Our target is subunit F of an archaeal A-type ATP synthase, a small component of the enzyme's central stalk.

Here is its sequence: MELAVVGDGEFVTGFRLAGIRKVYEVNGNGLEDAVKSILEDPKVGILIMHENDLNKLPEILRKKLNESVEPTVVTLGGTGESSNLREKIKQSVGVDLWK

We begin with this three-helix minibinder of 69 residues: SAVEALLIVMLALLIALKKLKKRGNRRKAREVKSRLRSLISRVSRIVKSESEETRNIFNKLAAAIRAEL

A model of the two together, with the target as the first chain:
């Protein structure tokens, strides 16, 4: 199975560096079409996206992604950029690893 | 920075692993574990030149990942 990531340039850059090949960079209108394309790709087993982008999608598509088993959808929560890395981890894992 | 971006990837894969394990998807979970092992090894080498704060973030995240492997 392959991993796919969808998001803006700042979000997807790290995934490119980690060697993920199915990168869907969207910088405006294109998120819905990208997500639909990923859902139709039988090789994609995991889809990674930001929670904010998930929340921008129409309710029908949001529910489909939340219930999806193939692909398994992973959302990263939290606010801001790298300056909030600790907060992103706390919100996503449910605990603060730094205390 | 490149290291911070890779730390976010480590977080994303940890979340994926926890979700796959909860769903009982052993095949995908095994593949994610393999990717995490490789990524931890790579990041551990490049994080040595980073600030103490960045190294601490890596160490905490890596420990959380290893608990799931």
């Amino acid at each position: 199975m392959e991993l796919a990531v969808v998001g803006d340039g700042e979000f997807v850059t790290g995934f490119r560096l980690a060697g993920i090949r199915k990168v869907y960079e969207v910088n405006g209108n294109g998120l819905e079409d990208a997500v639909k394309s990923i859902l139709e790709d039988p090789k994609v087993g995991i889809l990674i996206m930001h929670e904010n982008d998930l929340n921008k999608l129409p309710e029908i598509l949001r529910k489909k992604l939340n219930e999806s088993v193939e692909p398994t959808v992973v959302t990263l929560g939290g606010t801001g950029e790298s300056s909030n890395l600790r907060e992103k981890i706390k919100q996503s894992v449910g605990v603060d690893l730094w205390k | 920075s490149a290291v911070e971006a890779l730390l976010i990837v480590m977080l994303a894969l940890l979340i994926a692993l926890k979700k796959l394990k909860k769903r009982g998807n052993r095949r995908k979970a095994r593949e994610v574990k393999s990717r995490l092992r490789s990524l931890i090894s790579r990041v551990s080498r490049i994080v040595k030149s980073e600030s103490e704060e960045t190294r601490n973030i890596f160490n905490k995240l890596a420990a959380a990942i290893r608990a799931e492997l």

The target's site is largely hydrophobic. One helix presents Gly14, Phe15, Leu17 and Ala18, and another presents Leu85, Ile89, Ser92 and Val93. Strands contribute Leu3, Ile46, Ile48 and the stretch from Thr72 to Leu76, while loops add Met1, Gly45, Ser68 to Glu70, Leu97 and Trp98.

The structures and binding effects we discuss all come from a model, and experiments might tell a different story. Swaps are always in the binder, and each variant is compared with the parent, the best design so far.

We start with E31R, R42E and E53Q, which together are predicted to weaken binding. In the binder's second helix, Arg31 rests on the target's Met1 just as glutamate did, and position 42 loses a glancing touch on the target's Ala18. Position 53, in the third helix, has no lasting contact either way. These small differences don't explain the loss.

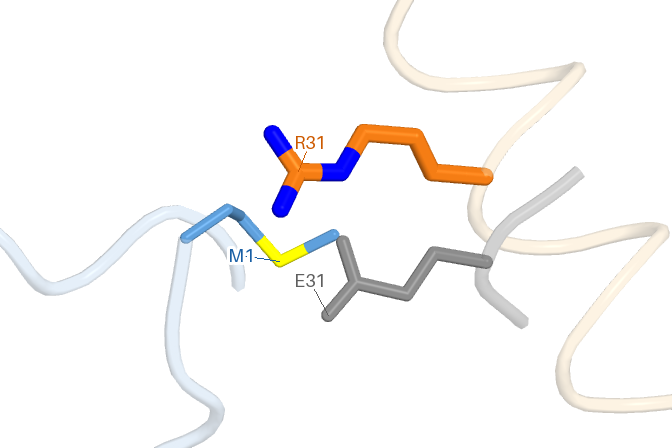
E31R beside the target's Met1, with the old side chain in gray, the new one in orange and target residues in blue. In every panel, a dashed line is a polar contact in that particular model; only those that persist from model to model count as bonds in the text.

With A16W and R27I, the modelled interaction gets weaker. Ala16, in the first helix, only grazed the target's Val74, whereas tryptophan reaches its Met1, Gly45, Ile46 and Thr72. But the binder shifts, and its Lys19 and Arg23 lose their hydrogen bonds to the target's backbone. Position 27 stays off the interface, so the bulky ring is the likelier cause.

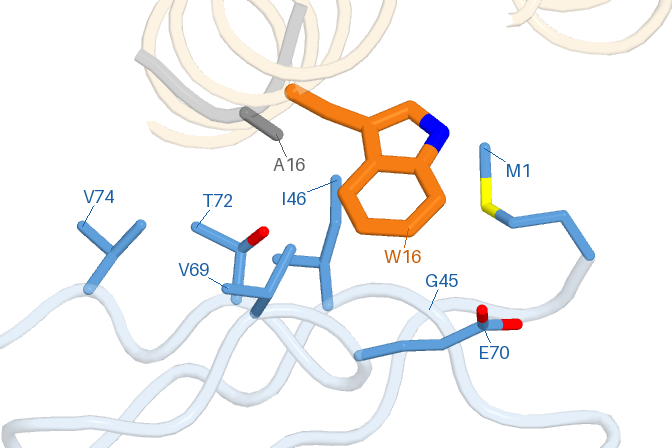
A16W among the target's Met1, Gly45, Ile46, Thr72 and Val74.

The pair I15M and K60H scores about level with the parent, which stays. In the first helix, methionine keeps the target's Val74 and adds Leu76. In the third, histidine lies against the target's Trp98 as lysine did. Both seem to do much the same job as before.

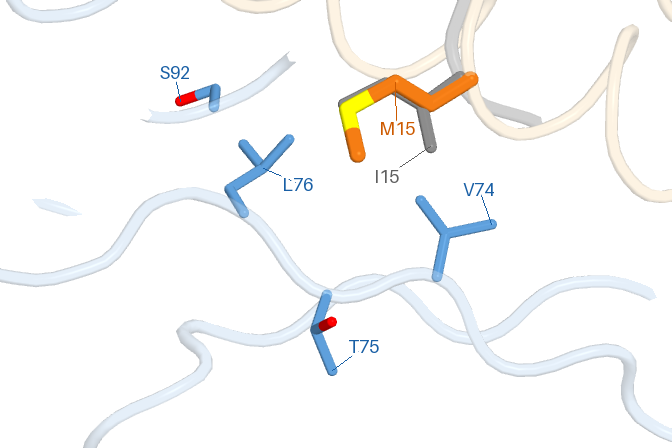
I15M with the target's Val74, Thr75, Leu76 and Ser92.

Next, E31D alone is predicted to strengthen binding, and it becomes the parent. Aspartate keeps the negative charge, is one carbon shorter and still sits against the target's Met1. The credit belongs to this swap, although the contacts offer no reason.

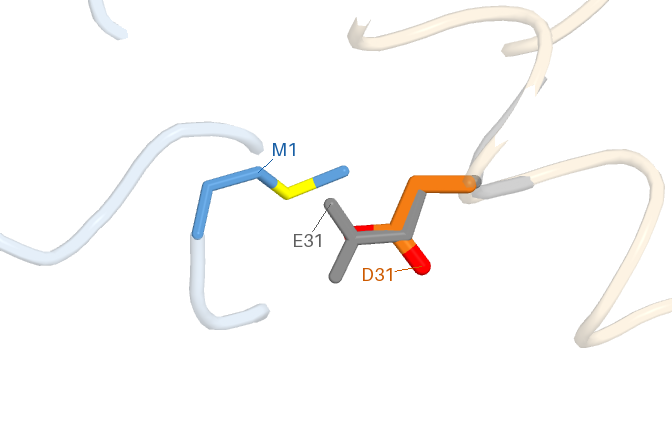
E31D next to the target's Met1.

L11T and I15L, both in the first helix, are predicted to be helpful, and we carry both forward. Leu11 lay against the target's Leu76, Ile89 and Ser92, while the smaller threonine only brushes Ile89, Ser92 and Val93. Position 15 keeps the target's Ser92 and trades Val74 for Val93. Perhaps the pair fits this helix more comfortably, but we can't separate their effects.

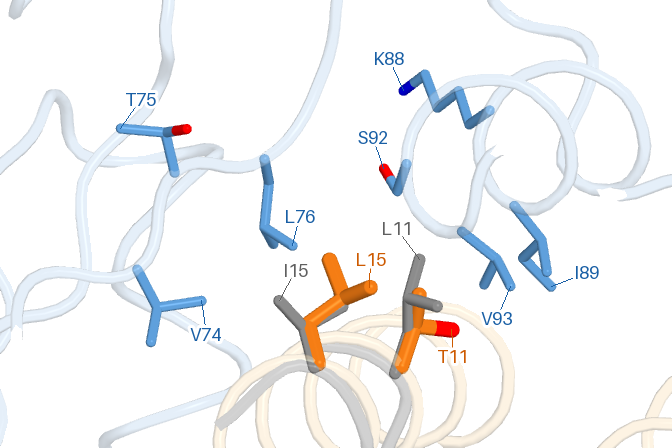
L11T and I15L facing the target's Val74, Leu76, Ile89, Ser92 and Val93.

V9A is predicted to be harmless, with no gain, so valine stays. Alanine, in the first helix, still meets the target's Gly14 and Phe15 but no longer reaches Ala18. The binder's Leu39 takes up that contact, which may compensate.

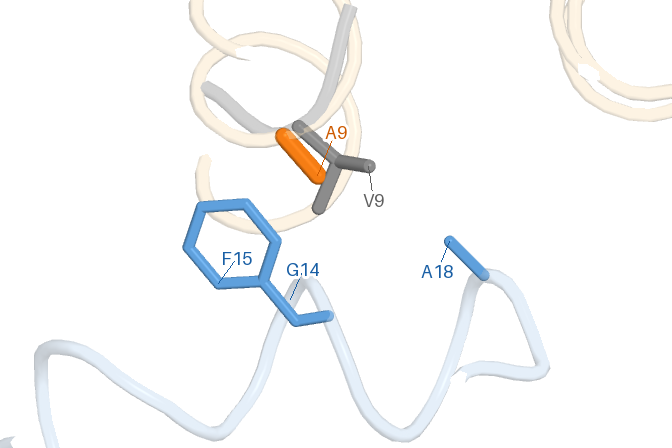
V9A against the target's Gly14, Phe15 and Ala18.

The variant with K19T, K28L and D31P scores below the parent. Threonine gives up Lys19's hydrogen bond to the backbone of the target's Val73. Leucine stays against the target's Met1 and Gly45, but cannot make Lys28's salt bridge to Glu70 or its hydrogen bonds to Gly45, Val69 and Thr72. The binder's Arg27 picks up the salt bridge, evidently without rescuing the design. The lost polar contacts are a plausible cause, though Pro31, still on the target's Met1, may also strain the second helix.

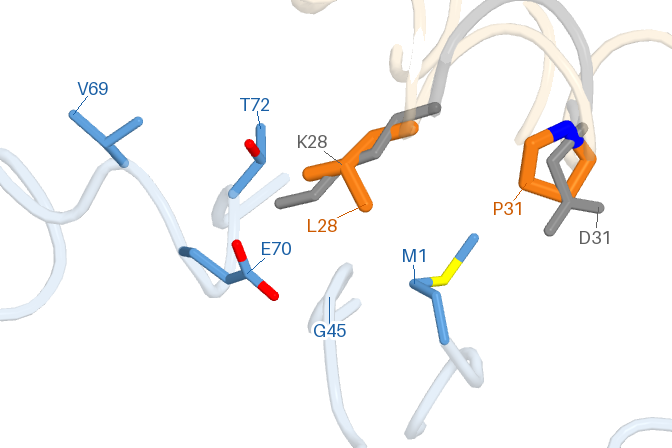
K28L and D31P near the target's Met1, Gly45, Val69, Glu70 and Thr72.

D31E, a return to glutamate, is predicted to be harmful. Both acids touch the target's Met1, so again the contacts are no guide, but the preference for aspartate over glutamate now holds in both directions.

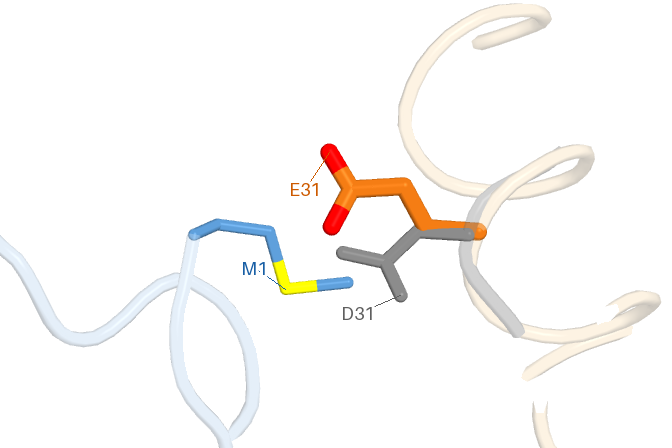
D31E alongside the target's Met1.

L15I with V32I leaves predicted binding about where it was, and neither is kept. Ile15 adds the target's Val74 to Ser92 and Val93, and Ile32, in the second helix, settles against the target's Met1, Leu3 and Ile46. Meanwhile the binder's Lys28 loses its hydrogen bond to the target's Thr72, possibly offsetting the extra packing.

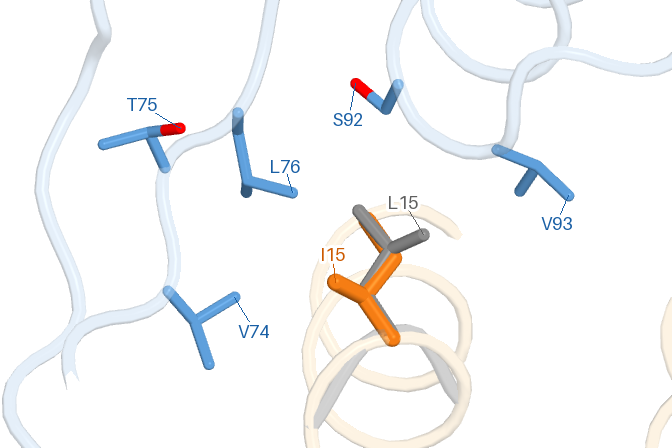
L15I with the target's Val74, Leu76, Ser92 and Val93.

K60E is predicted to weaken binding. Glutamate keeps the packing on the target's Trp98 and even adds a hydrogen bond to it and a salt bridge to Arg86. Elsewhere, though, the binder's Ile8, Leu15 and Ala64 lose the target's Leu85, Ser92 and Leu97, respectively. Polar groups must shed water to pair up, so the new bonds may not repay that lost packing.

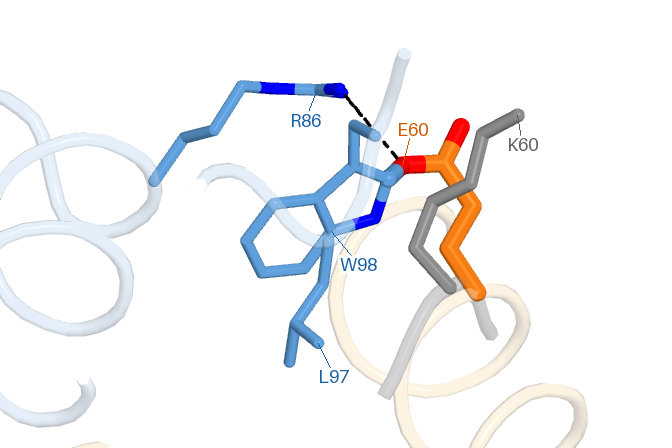
K60E near the target's Arg86, Leu97 and Trp98.

With I8P and A12V in the first helix, the modelled interaction is essentially unchanged, and so is the parent. Pro8 keeps the target's Leu85, and Val12 meets the same Phe15, Ile48 and Leu76 that alanine did. That hydrophobic patch apparently has room for a little more bulk.

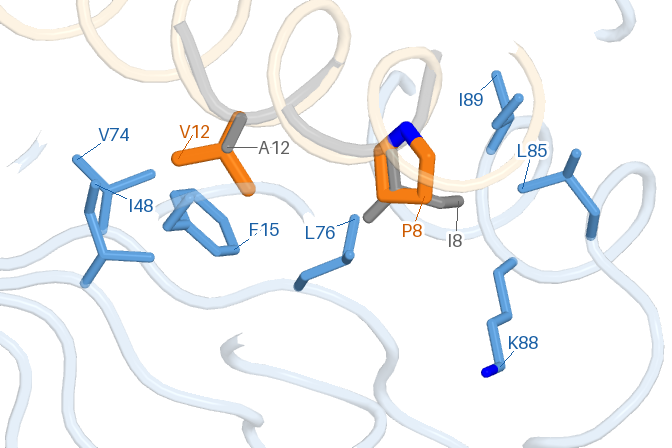
I8P and A12V with the target's Phe15, Ile48, Leu76 and Leu85.

V9P and I57V are predicted to strengthen binding, giving us a new parent. Pro9 covers the target's Gly14, Phe15 and Ala18 as valine did, and Val57, in the third helix, keeps the target's Leu85 and Trp98. The binder's Ile8 moves from the target's Leu85 to Phe15. Proline often bends a helix and may improve the fit here, but this variant doesn't isolate it.

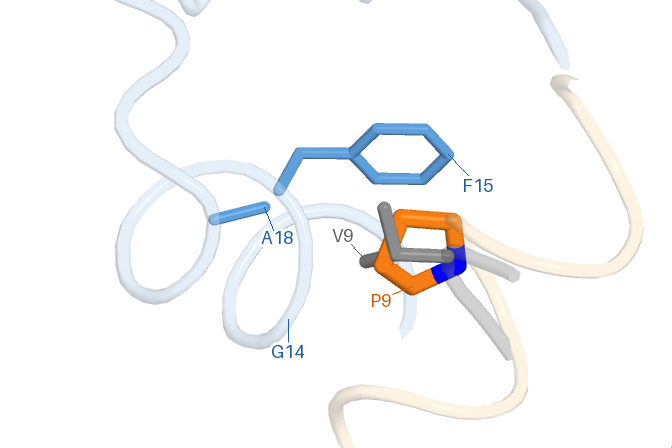
V9P over the target's Gly14, Phe15 and Ala18.

E4A with R42T scores on a par with the parent and is set aside. Near the start of the first helix, alanine touches the target's Leu85 as glutamate did. Threonine loses Arg42's hydrogen bond to the backbone of the target's Leu17, suggesting that bond is dispensable.

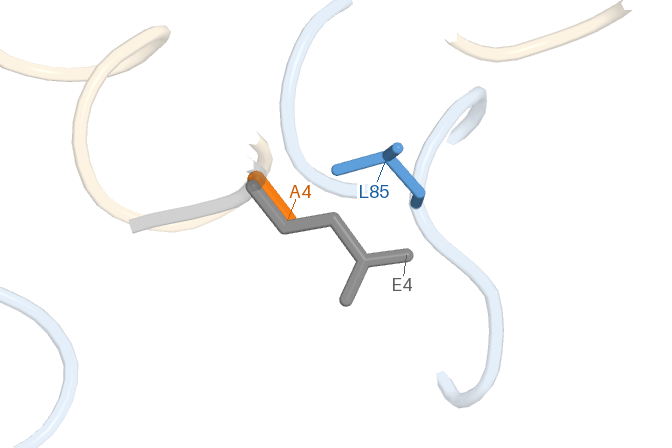
E4A beside the target's Leu85.

For L39Y and R42D, both in the second helix, the modelled interaction gets weaker. Tyrosine presses on the target's Ala18, which leucine only skimmed, and aspartate makes no lasting contact. The binder shifts, and its Leu6 and Pro9 come off Ala18. The ring may be crowding them out, although the charge reversal could also contribute.

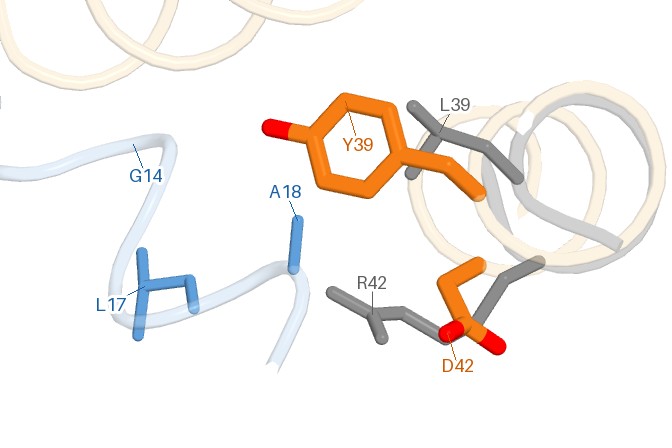
L39Y and R42D near the target's Gly14, Leu17 and Ala18.

R23Q, late in the first helix, is predicted to be harmless but no better, so arginine remains. Glutamine gives up the hydrogen bond to the backbone of the target's Ser68 and the packing on Val69, and just grazes Thr72. Either those contacts matter little, or new packing elsewhere, including on the target's Leu85 and Trp98, makes up for them.

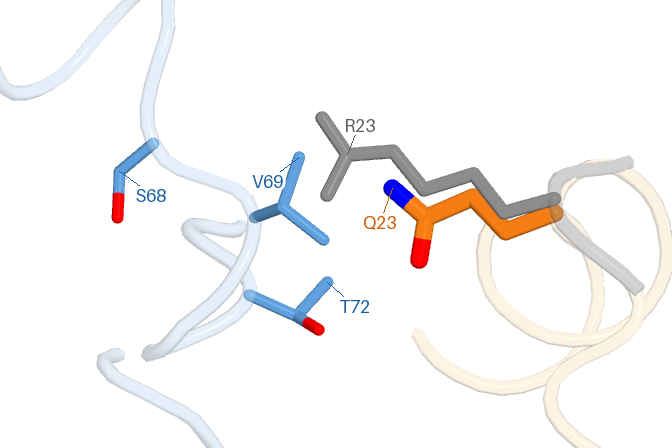
R23Q with the target's Ser68, Val69 and Thr72.

P9V and L15I together score far below the parent. Val9 touches the same target residues as proline, and position 15 keeps the target's Val74 and Val93 while exchanging Leu76 for Ser92. That hardly accounts for so large a drop. Since L15I was tolerated earlier, in different company, suspicion falls on losing the proline.

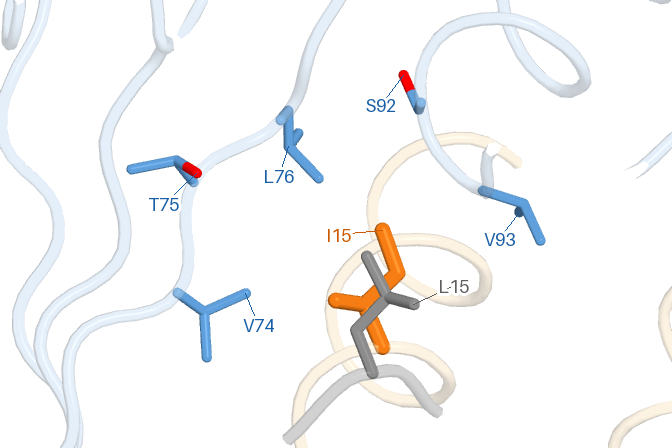
L15I among the target's Val74, Leu76, Ser92 and Val93.

I8W, P9Y and L13F, all in the first helix, are predicted to weaken binding greatly. Trp8 spreads from the target's Phe15 to Leu76, Leu85, Lys88, Ile89 and Ser92. Tyr9 leaves the target's Gly14 and reaches Leu3 and Ile20, and Phe13 also presses on Leu3. Yet the binder's Leu6 loses the target's Leu17, and Lys28 its bond to the target's Thr72. The rings may overfill the site, and once again the proline is gone.

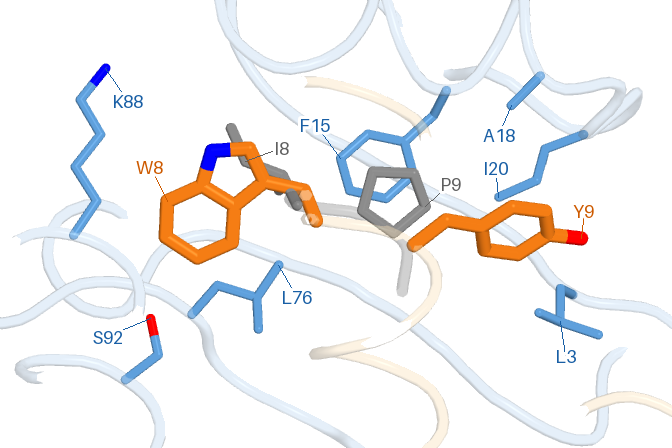
I8W and P9Y amid the target's Leu3, Phe15, Ala18, Ile20, Leu76, Lys88 and Ser92.

The combination D31Y, R42F and A64I is predicted to be helpful, and all three are kept. Tyr31 extends from the target's Met1 to Leu3. Phe42 replaces the hydrogen bond to the target's Leu17 with a light touch, and Ile64, in the third helix, brushes the target's Val93, Val95 and Leu97, where alanine had no lasting contact. The binder's Leu7 also gains the target's Trp98. Broader hydrophobic cover may explain the gain, though no single swap can claim it.

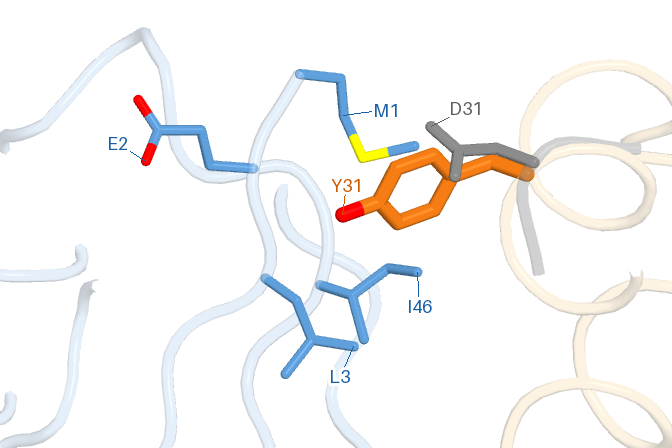
D31Y with the target's Met1, Glu2, Leu3 and Ile46.

That variant is our overall best. It scores far above the start, with a confidently modelled interface, and it carries V9P, L11T, I15L, E31Y, R42F, I57V and A64I.

Here is its sequence: SAVEALLIPMTALLLALKKLKKRGNRRKARYVKSRLRSLISFVSRIVKSESEETRNVFNKLAAIIRAEL

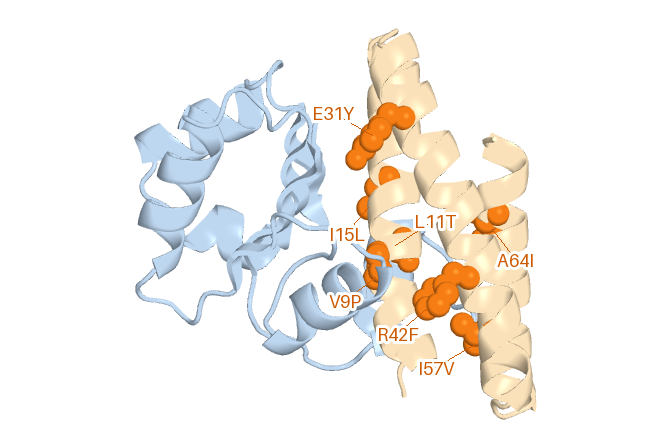
The whole final complex, with the target in pale blue, the binder in pale orange and side chains that differ from the start as orange spheres.

So what does this target want? The predictions favor a first helix with compact, nonpolar side chains: Leu6 on the target's Leu17 and Ala18, Ile8 and Pro9 around Phe15, alanine or valine at 12 against Ile48 and Leu76, and Leu15 near Leu76 and Ser92, accompanied by a small Thr11. They favor keeping the binder's Lys19 and Lys28, whose long, charged side chains reach the target's Val73 backbone and the loops around Gly45 and Glu70. Toward the edges, they favor the combination of Tyr31 over the target's Met1 and Leu3, Phe42 and Ile64, with Val57 and Lys60 by the target's Leu97 and Trp98.

The predictions argue against glutamate at binder positions 31 and 60. With less certainty, because the swaps came in groups, they also argue against replacing Pro9, an acid at 42, and large rings at 8, 9, 13, 16 or 39. On this surface, added contacts often bring no predicted gain when they disturb the ones already there.